# Editing a minibinder against an AraC family regulator

Our target is an AraC family transcriptional regulator from Pseudomonadota.

Target sequence: MIDRPTSATKDPQTKPSGKPELSVGILLLDQFTLAAFSGFVDALRLAGDHGGLSRRIHATWRVMSWDGLPRTSSAGLTLAVDGALAADPAEFDYIAICGGNDYPNMHLPAPLRDWLHLAVERRVRLLGICTATFALAQAGLLGSRSVCVHWNVLDAFRARFPAVRATVDQLFIDEGDLITCAGSTAAIDLALYLVERHCGRDKAQQAVRHMMLQGVRPARMPQAHFYTDVSAIQDLRVRQAAHFIEQRVDDPPSLDAIARYVGVGRRQLERAFQQALGVSPIAFRRDLRLQYGRWLLEQSGLPVTQVALDCGFADGAHFAREFRGRFGVTPRQYKRTRMAS

Starting binder: MSFDDDDLSPAERARYRRRTRAALRQIAELEPELEADAGSETGSYILYRIYKVRRRAEDEYSQPAHLARQARLLLRLAQRRVRSIRRRRRRR

Predicted structure:
């Protein structure tokens, strides 16, 4: 698919008139994430016409479910779809699969699985949005590609699909025939990435203005982290351990648990952390919990005692002592300072 | 002091897991009254904590002693909240 001659000219404005430059089939899975779906569609809509008037001149889409029946989002709202799976998936430039909270119990109906394989056979590009990457993995459609998942589901994904290279250090990953996206508002950035590629930067910037966004975030922007950018860690096992610890700040894993997760002995783990970060795994775990606590004090109205529990501390006094040692002020002082600014 | 459960025997790990499950069963008896109070900040937080502890109880990487302590603290918090709810309902 991507082996077509890549001439120097890449002017999407020369497409035949009367057909949109970008056509997307959007497939809703059970419990799909409403924000990801709606943001993706609205980005296409607002970019696809002059002044955001929403005629489907430059971009068009069709919303599907595998059986044509309505789908209920994870927010409890039920959406009617345009219809069942299109007979020929190749009528679309892309098929965007919108996943949601049902990923642990996902059952892929045989018609849907077969249709997705037909799409790949016909060289249609697939977009896995949010937890749809679980569905693609279950269908055997990831191959050897690197995939992006939401940081909150990374360890669940790796436990189920240990052979797949999954990461959380990007908003989305474009592997050519497959693009995987963390979900949430990153779905907007993915839609605008496609708009820029097919419809031009002016159309993407039009949608940015109408949606009141500060800009289009690049694919390689890290997902929200509570502390230092983990993606900068070059040692793969240390990076995997850091993500594992980040998922468990409320129930901090033991040294043996961390070592088991990354598949090394305790001494190997300690050496790898010392070499990569200059600290022990346990010191790293403590620092991450304290940085998460700082983030909670900034972003929530929670009492200090509750923040301490959410960071895996037995009580507020222990948390306050460690927090002051790390940041030079008590959690109460820190919270007060943030409120005053 | 270390909060690692690595030094616990299999029997000790099993005992802590049983304590967690027992606390969660008692919490389940209180949960309908907590759900009726979910609009309050305190009620919302308690329900969130119940969800987190249940998820960790099924997690093979959880620390059994730490989780048992969290479950016990949560049970006490839920019990206090329910008593408060019941007192408010008795007043006219």
């Amino acid at each position: 698919m991507i082996d077509r001659p890549t001439s120097a000219t890449k002017d999407p404005q020369t497409k035949p008139s009367g057909k949109p430059e970008l056509s997307v089939g959007i497939l809703l899975l059970d419990q799909f994430t409403l924000a990801a779906f709606s943001g993706f569609v609205d980005a296409l809509r607002l970019a696809g016409d002059h002044g955001g008037l929403s005629r489907r001149i430059h971009a068009t889409w069709r919303v599907m479910s595998w059986d044509g029946l309505p789908r209920t989002s994870s927010a409890g709202l039920t959406l009617a779809v345009d219809g069942a799976l299109a007979a020929d998936p190749a009528e679309f430039d892309y098929i965007a699969i919108c996943g949601g909270n049902d990923y642990p119990n996902m059952h892929l109906p045989a018609p849907l699985r077969d249709w997705l394989h037909l799409a790949v056979e016909r060289r249609v590009r697939l977009l896995g949005i949010c937890t749809a990457t679980f569905a693609l993995a279950q269908a055997g459609l990831l191959g050897s590609r690197s995939v992006c998942v939401h940081w909150n589901v990374l360890d669940a994904f790796r436990a189920r699909f240990p052979a797949v290279r999954a990461t959380v250090d990007q908003l989305f990953i474009d592997e050519g025939d497959l693009i995987t996206c963390a979900g949430s508002t990153a779905a907007i950035d993915l839609a605008l990435y496609l708009v820029e590629r097919h419809c031009g930067r002016d159309k993407a910037q039009q949608a940015v203005r109408h949606m009141m966004l500060q800009g289009v975030r690049p694919a390689r922007m890290p997902q929200a982290h509570f502390y230092t950018d983990v993606s900068a860690i070059q040692d793969l096992r240390v990076r995997q351990a850091a993500h594992f610890i980040e998922q468990r700040v409320d129930d901090p894993p033991s040294l043996d648990a961390i070592a088991r997760y990354v598949g090394v002995g305790r001494r190997q783990l300690e050496r790898a952390f010392q070499q990569a970060l200059g600290v022990s795994p346990i010191a790293f775990r403590r620092d991450l919990r304290l940085q998460y606590g700082r983030w909670l004090l900034e972003q929530s109205g929670l009492p200090v005692t509750q923040v301490a529990l959410d960071c895996g501390f037995a009580d507020g006094a222990h948390f306050a002592r460690e927090f002051r040692g790390r940041f030079g002020v008590t959690p109460r002082q820190y919270k007060r300072t943030r409120m005053a600014s | 002091m270390s909060f690692d459960d690595d030094d616990l025997s299999p029997a000790e790990r099993a005992r802590y897991r049983r304590r967690t499950r027992a606390a969660l069963r008692q919490i389940a008896e209180l949960e309908p009254e907590l759900e009726a109070d979910a609009g309050s900040e305190t009620g919302s937080y308690i329900l969130y904590r119940i969800y987190k502890v249940r998820r960790r109880a099924e997690d093979e990487y959880s620390q059994p002693a730490h989780l048992a302590r969290q479950a016990r603290l949560l049970l006490r918090l839920a019990q206090r909240r329910v008593r408060s709810i019941r007192r408010r309902r008795r007043r006219r």

Every structure and binding outcome here comes from computational prediction, and none is measured in an experiment.

## S2E and H66L

We begin with binder S2, which has no lasting contact, and H66, which hydrogen-bonds to the target's D250 backbone and rests against D251 and G312. We classify S2E with H66L as strongly affinity-enhancing in the prediction, and it becomes the parent sequence.

The binder repositions, with E2 forming salt bridges to target R285 and R289, and L66 lying against P252. An acid beside arginines and a leucine beside proline both make chemical sense, though we cannot divide the credit.

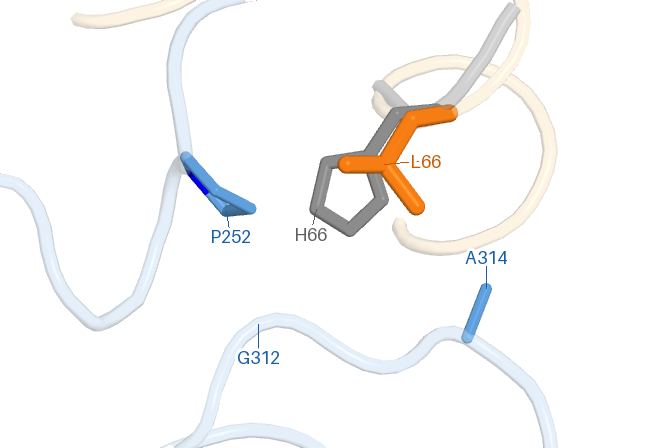
H66L near target P252, G312 and A314, with the old side chain gray, the new one orange and target residues blue. These views use one predicted model apiece and draw its polar contacts as dashes; only those that persist from model to model count as bonds in the text.

## E2Y and Q63L

Binder E2 holds those arginines, while Q63 hydrogen-bonds to the target's P252 backbone. The E2Y, Q63L variant is predicted to bind far less tightly than the parent sequence.

Y2 finds no stable partner. L63 lies along target P252, P253 and S254, but its side chain cannot hydrogen-bond. Either loss could matter.

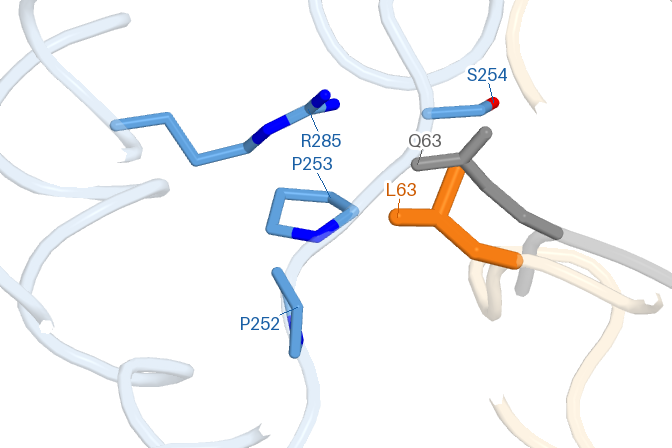
Q63L beside target P252, P253, S254 and R285.

## E2W and D6N

Now we change E2 along with binder D6, which pairs with target R266 and hydrogen-bonds to S254 and the D256 backbone. Should E2W and D6N be adopted, we expect a far weaker hold.

W2 makes no lasting contact, and N6 bonds to target D256 but loses R266. Stripping negative charge from beside these arginines is the likely cost.

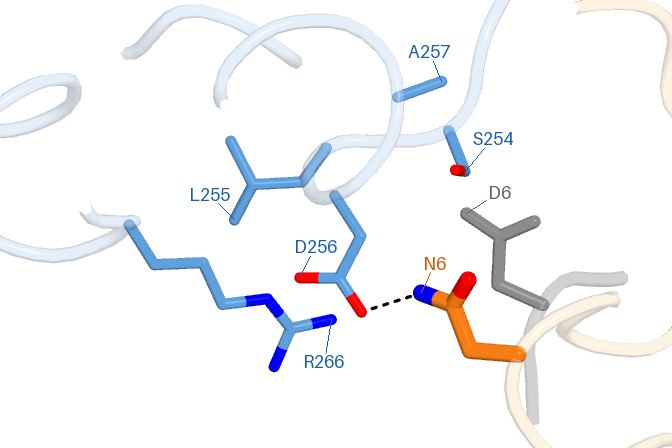
D6N among target S254, L255, D256, A257 and R266.

## S62T and L77I

Binder S62 hydrogen-bonds to target R248 and D251, and L77 touches T305. S62T with L77I comes out as affinity-enhancing in the model, so both edits join the parent sequence.

T62 keeps those bonds and also nestles against D251, while I77 only grazes target Q306 and L309. Threonine's extra methyl may improve the fit, although that edit is not tested alone.

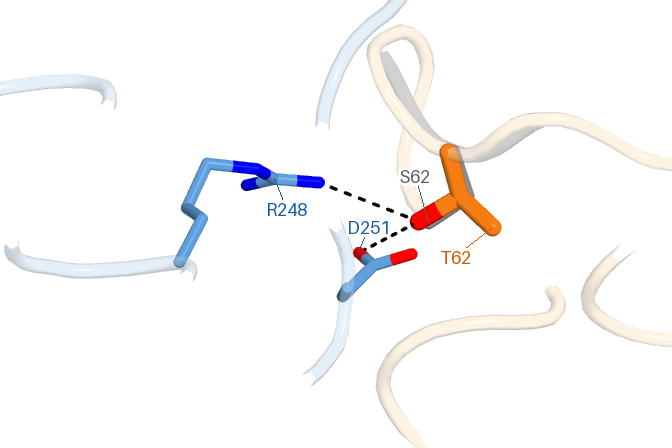
S62T with target R248 and D251, the old binder superimposed on the new pose.

## M1I and R56N

Binder M1 brushes target H318, and R56 forms salt bridges with D250 and D251 near the positive R248. The M1I, R56N variant has about the same predicted affinity as the parent sequence, and is not kept.

I1 remains peripheral, and N56 simply touches D251. Perhaps relief from repulsion by R248 offsets the lost attraction.

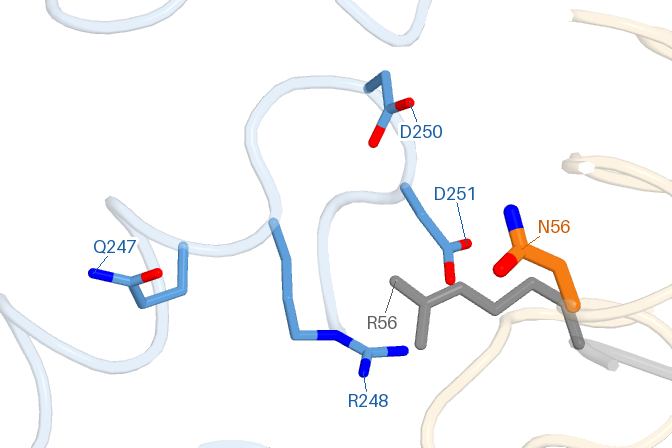
R56N near target Q247, R248, D250 and D251.

## E41Y and T62K

Binder E41 rests against target R201, and T62 bonds to R248 and D251. If we adopt E41Y and T62K, the computed grip is far weaker.

Y41 hydrogen-bonds to target D169 and meets Q170 and L302, but K62 hardly reaches D251. A long, positive lysine probably suits the spot beside R248 poorly, though Y41 may share the blame.

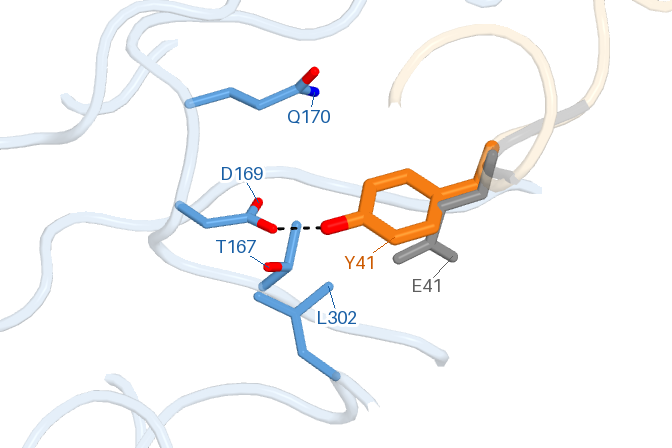
E41Y with target T167, D169, Q170 and L302, the old binder superimposed on the new pose.

## E60Y and Q63T

Binder E60 bonds through its backbone to target R260, while Q63 bonds to the P252 backbone. We class E60Y with Q63T as sharply affinity-reducing in the prediction.

Y60 only skims R260, and T63 touches target P253 and S254 without bonding to P252. Threonine is polar, but may be too short to stand in for glutamine.

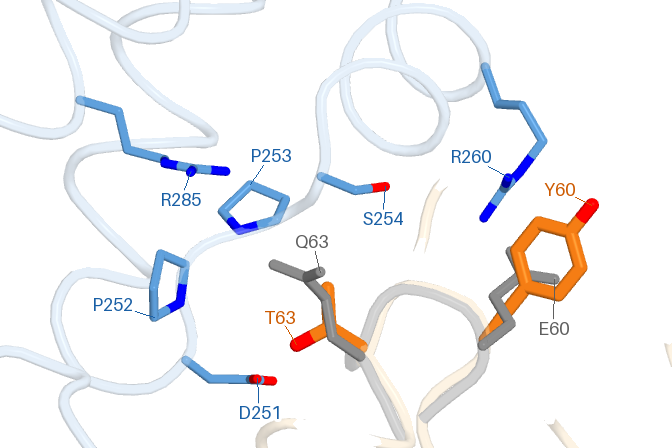
Q63T and E60Y near target D251, P252, P253, S254, R260 and R285.

## E2D and D6S

We return to binder E2, paired with target R285 and R289, and D6, paired with R266. The E2D, D6S variant is modelled as binding about as tightly as the parent sequence, which we retain.

The binder settles differently, and D2 preserves the salt bridges. S6 bonds to the target backbone at L255 and D256, while binder D7 takes over R266. Compare E2W with D6N: the acid at position 2 looks harder to spare than the one at 6.

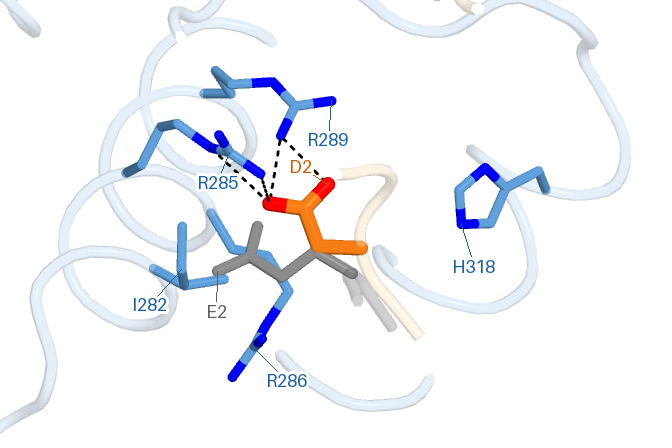
E2D among target I282, R285, R286, R289 and H318.

## Q63G and I77V

Binder Q63 bonds to the target's P252 backbone, and I77 lightly touches Q306 and L309. With Q63G and I77V in place, we expect the target to be held more weakly.

G63 just brushes target D251, and V77 grazes T305. The bond to P252 disappears again, which points toward Q63, although every replacement there comes with another edit.

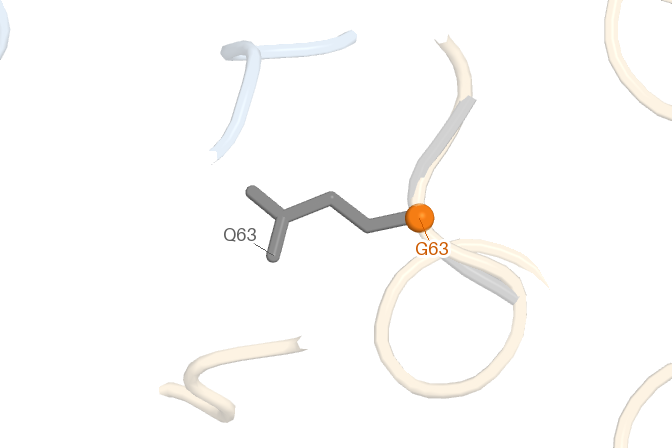
Q63G, with the old binder superimposed on the new pose and no target residue near enough to draw.

## Y45H and V53Y

Binder Y45 lies against target Q306 and D310 and hydrogen-bonds to both, while V53 has no regular partner. The predicted class for Y45H with V53Y is affinity-enhancing, and the pair enters the parent sequence.

H45 still bonds to Q306 and D310 and adds contact with target L302, while Y53 skims L309. The binder moves, bringing its E35 to target R165 and its E41 to R158. The benefit may come from this broader reseating.

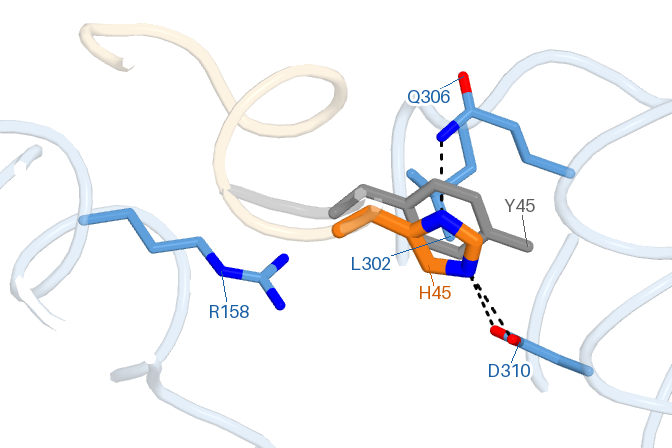
Y45H with target R158, L302, Q306 and D310, the old binder superimposed on the new pose.

## R55Q and E58Q

Neither binder R55 nor E58 engages the target consistently. The R55Q, E58Q variant is predicted to match the parent sequence roughly, so we leave it aside.

The glutamines also stay out of contact, which presumably explains the indifference.

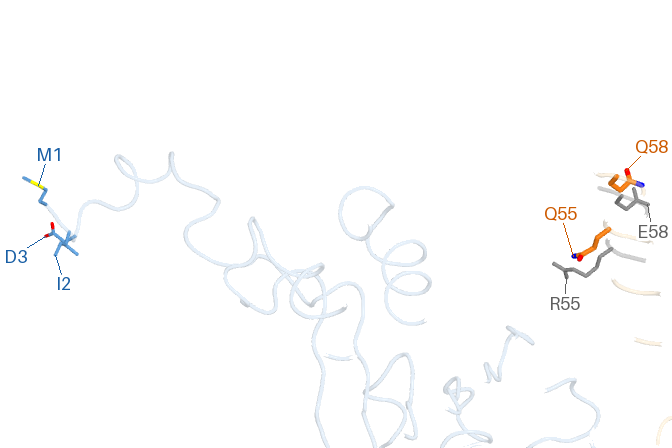
R55Q and E58Q with target M1, I2 and D3.

## Y61W and I77Q

Binder Y61 sits against target F244, A257, R260 and Y261, and I77 against Q306. Should we take Y61W and I77Q, the modelled hold weakens.

W61 keeps those neighbours and adds target R248, while Q77 makes only glancing contact. Farther away, binder E35 and E41 lose target R165 and R158. The larger ring or the polar glutamine may disturb the seating, but the contacts do not say which.

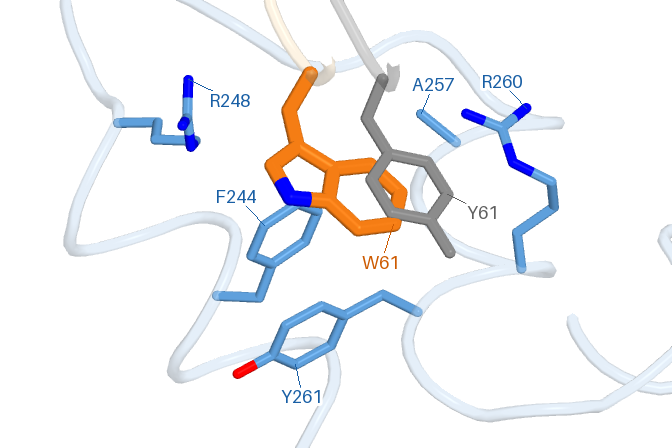
Y61W among target F244, R248, A257, R260 and Y261.

## I50R and Y51E

Binder I50 has no persistent contact, and Y51 leans on target S146. I50R with Y51E is computed to be affinity-neutral, and we keep the parent sequence.

R50 stays unengaged, E51 grazes target S146 and R165, and binder E35 loses its salt bridge to R165. This edge of the interface seems forgiving.

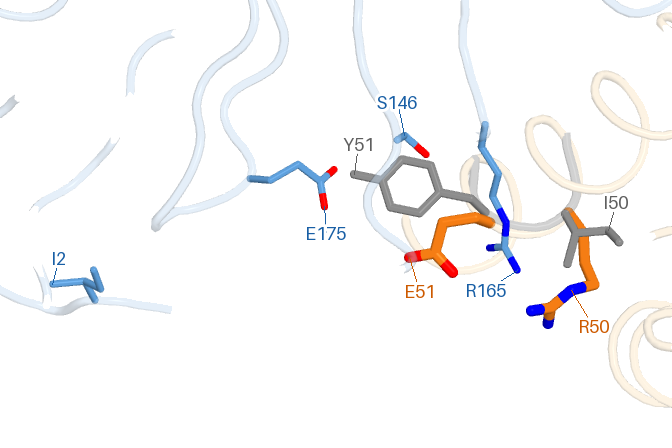
Y51E and I50R near target I2, S146, R165 and E175.

## L47M and R55Q

Binder L47 brushes target R165, and R55 has no stable partner. The L47M, R55Q variant is expected to bind about as tightly as the parent sequence, and is not carried forward.

M47 makes the same faint contact, and Q55 stays free. The bridge from binder E35 to R165 vanishes again, suggesting it contributes little.

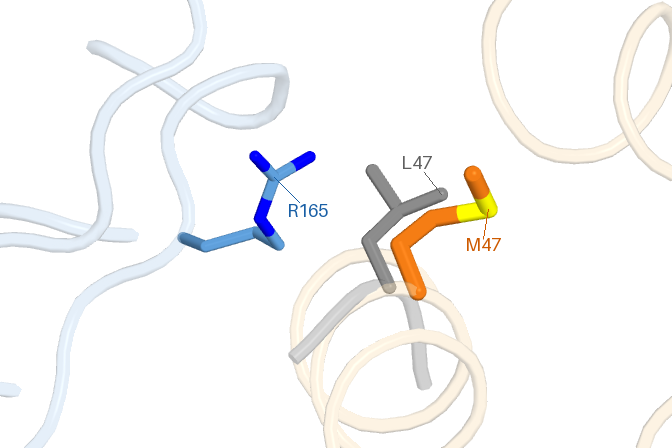
L47M beside target R165.

## What this target wants

The best design carries S2E, Y45H, V53Y, S62T, H66L and L77I. It has a confidently modelled interface and is predicted to bind far better than the start.

Final binder: MEFDDDDLSPAERARYRRRTRAALRQIAELEPELEADAGSETGSHILYRIYKYRRRAEDEYTQPALLARQARLLLRIAQRRVRSIRRRRRRR

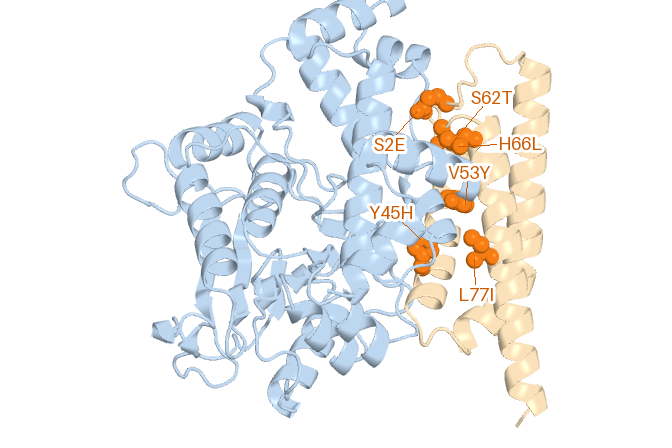
The final complex, with the target pale blue, the binder pale orange and the changed side chains as orange spheres.

The predictions favor an acid at binder position 2, facing target R285 and R289. In the binder's central loop, they favor tyrosine at 61 against target F244 and Y261, a small hydroxyl side chain at 62 for R248 and D251, and glutamine at 63 to reach the P252 backbone.

On the binder's helices, the favored design places histidine at 45 against target Q306 and D310, leucine at 66 against P252, and isoleucine at 77 beside Q306. Binder R49 and K52 pair with target D169 and D250, though neither is varied here. Positions 1, 47, 50, 51, 55, 56 and 58 appear tolerant.

Remembering that every edit comes in a pair, the predictions argue against aromatics at binder position 2, lysine at 62 and replacing Q63, and more tentatively against enlarging Y61 or making position 77 polar.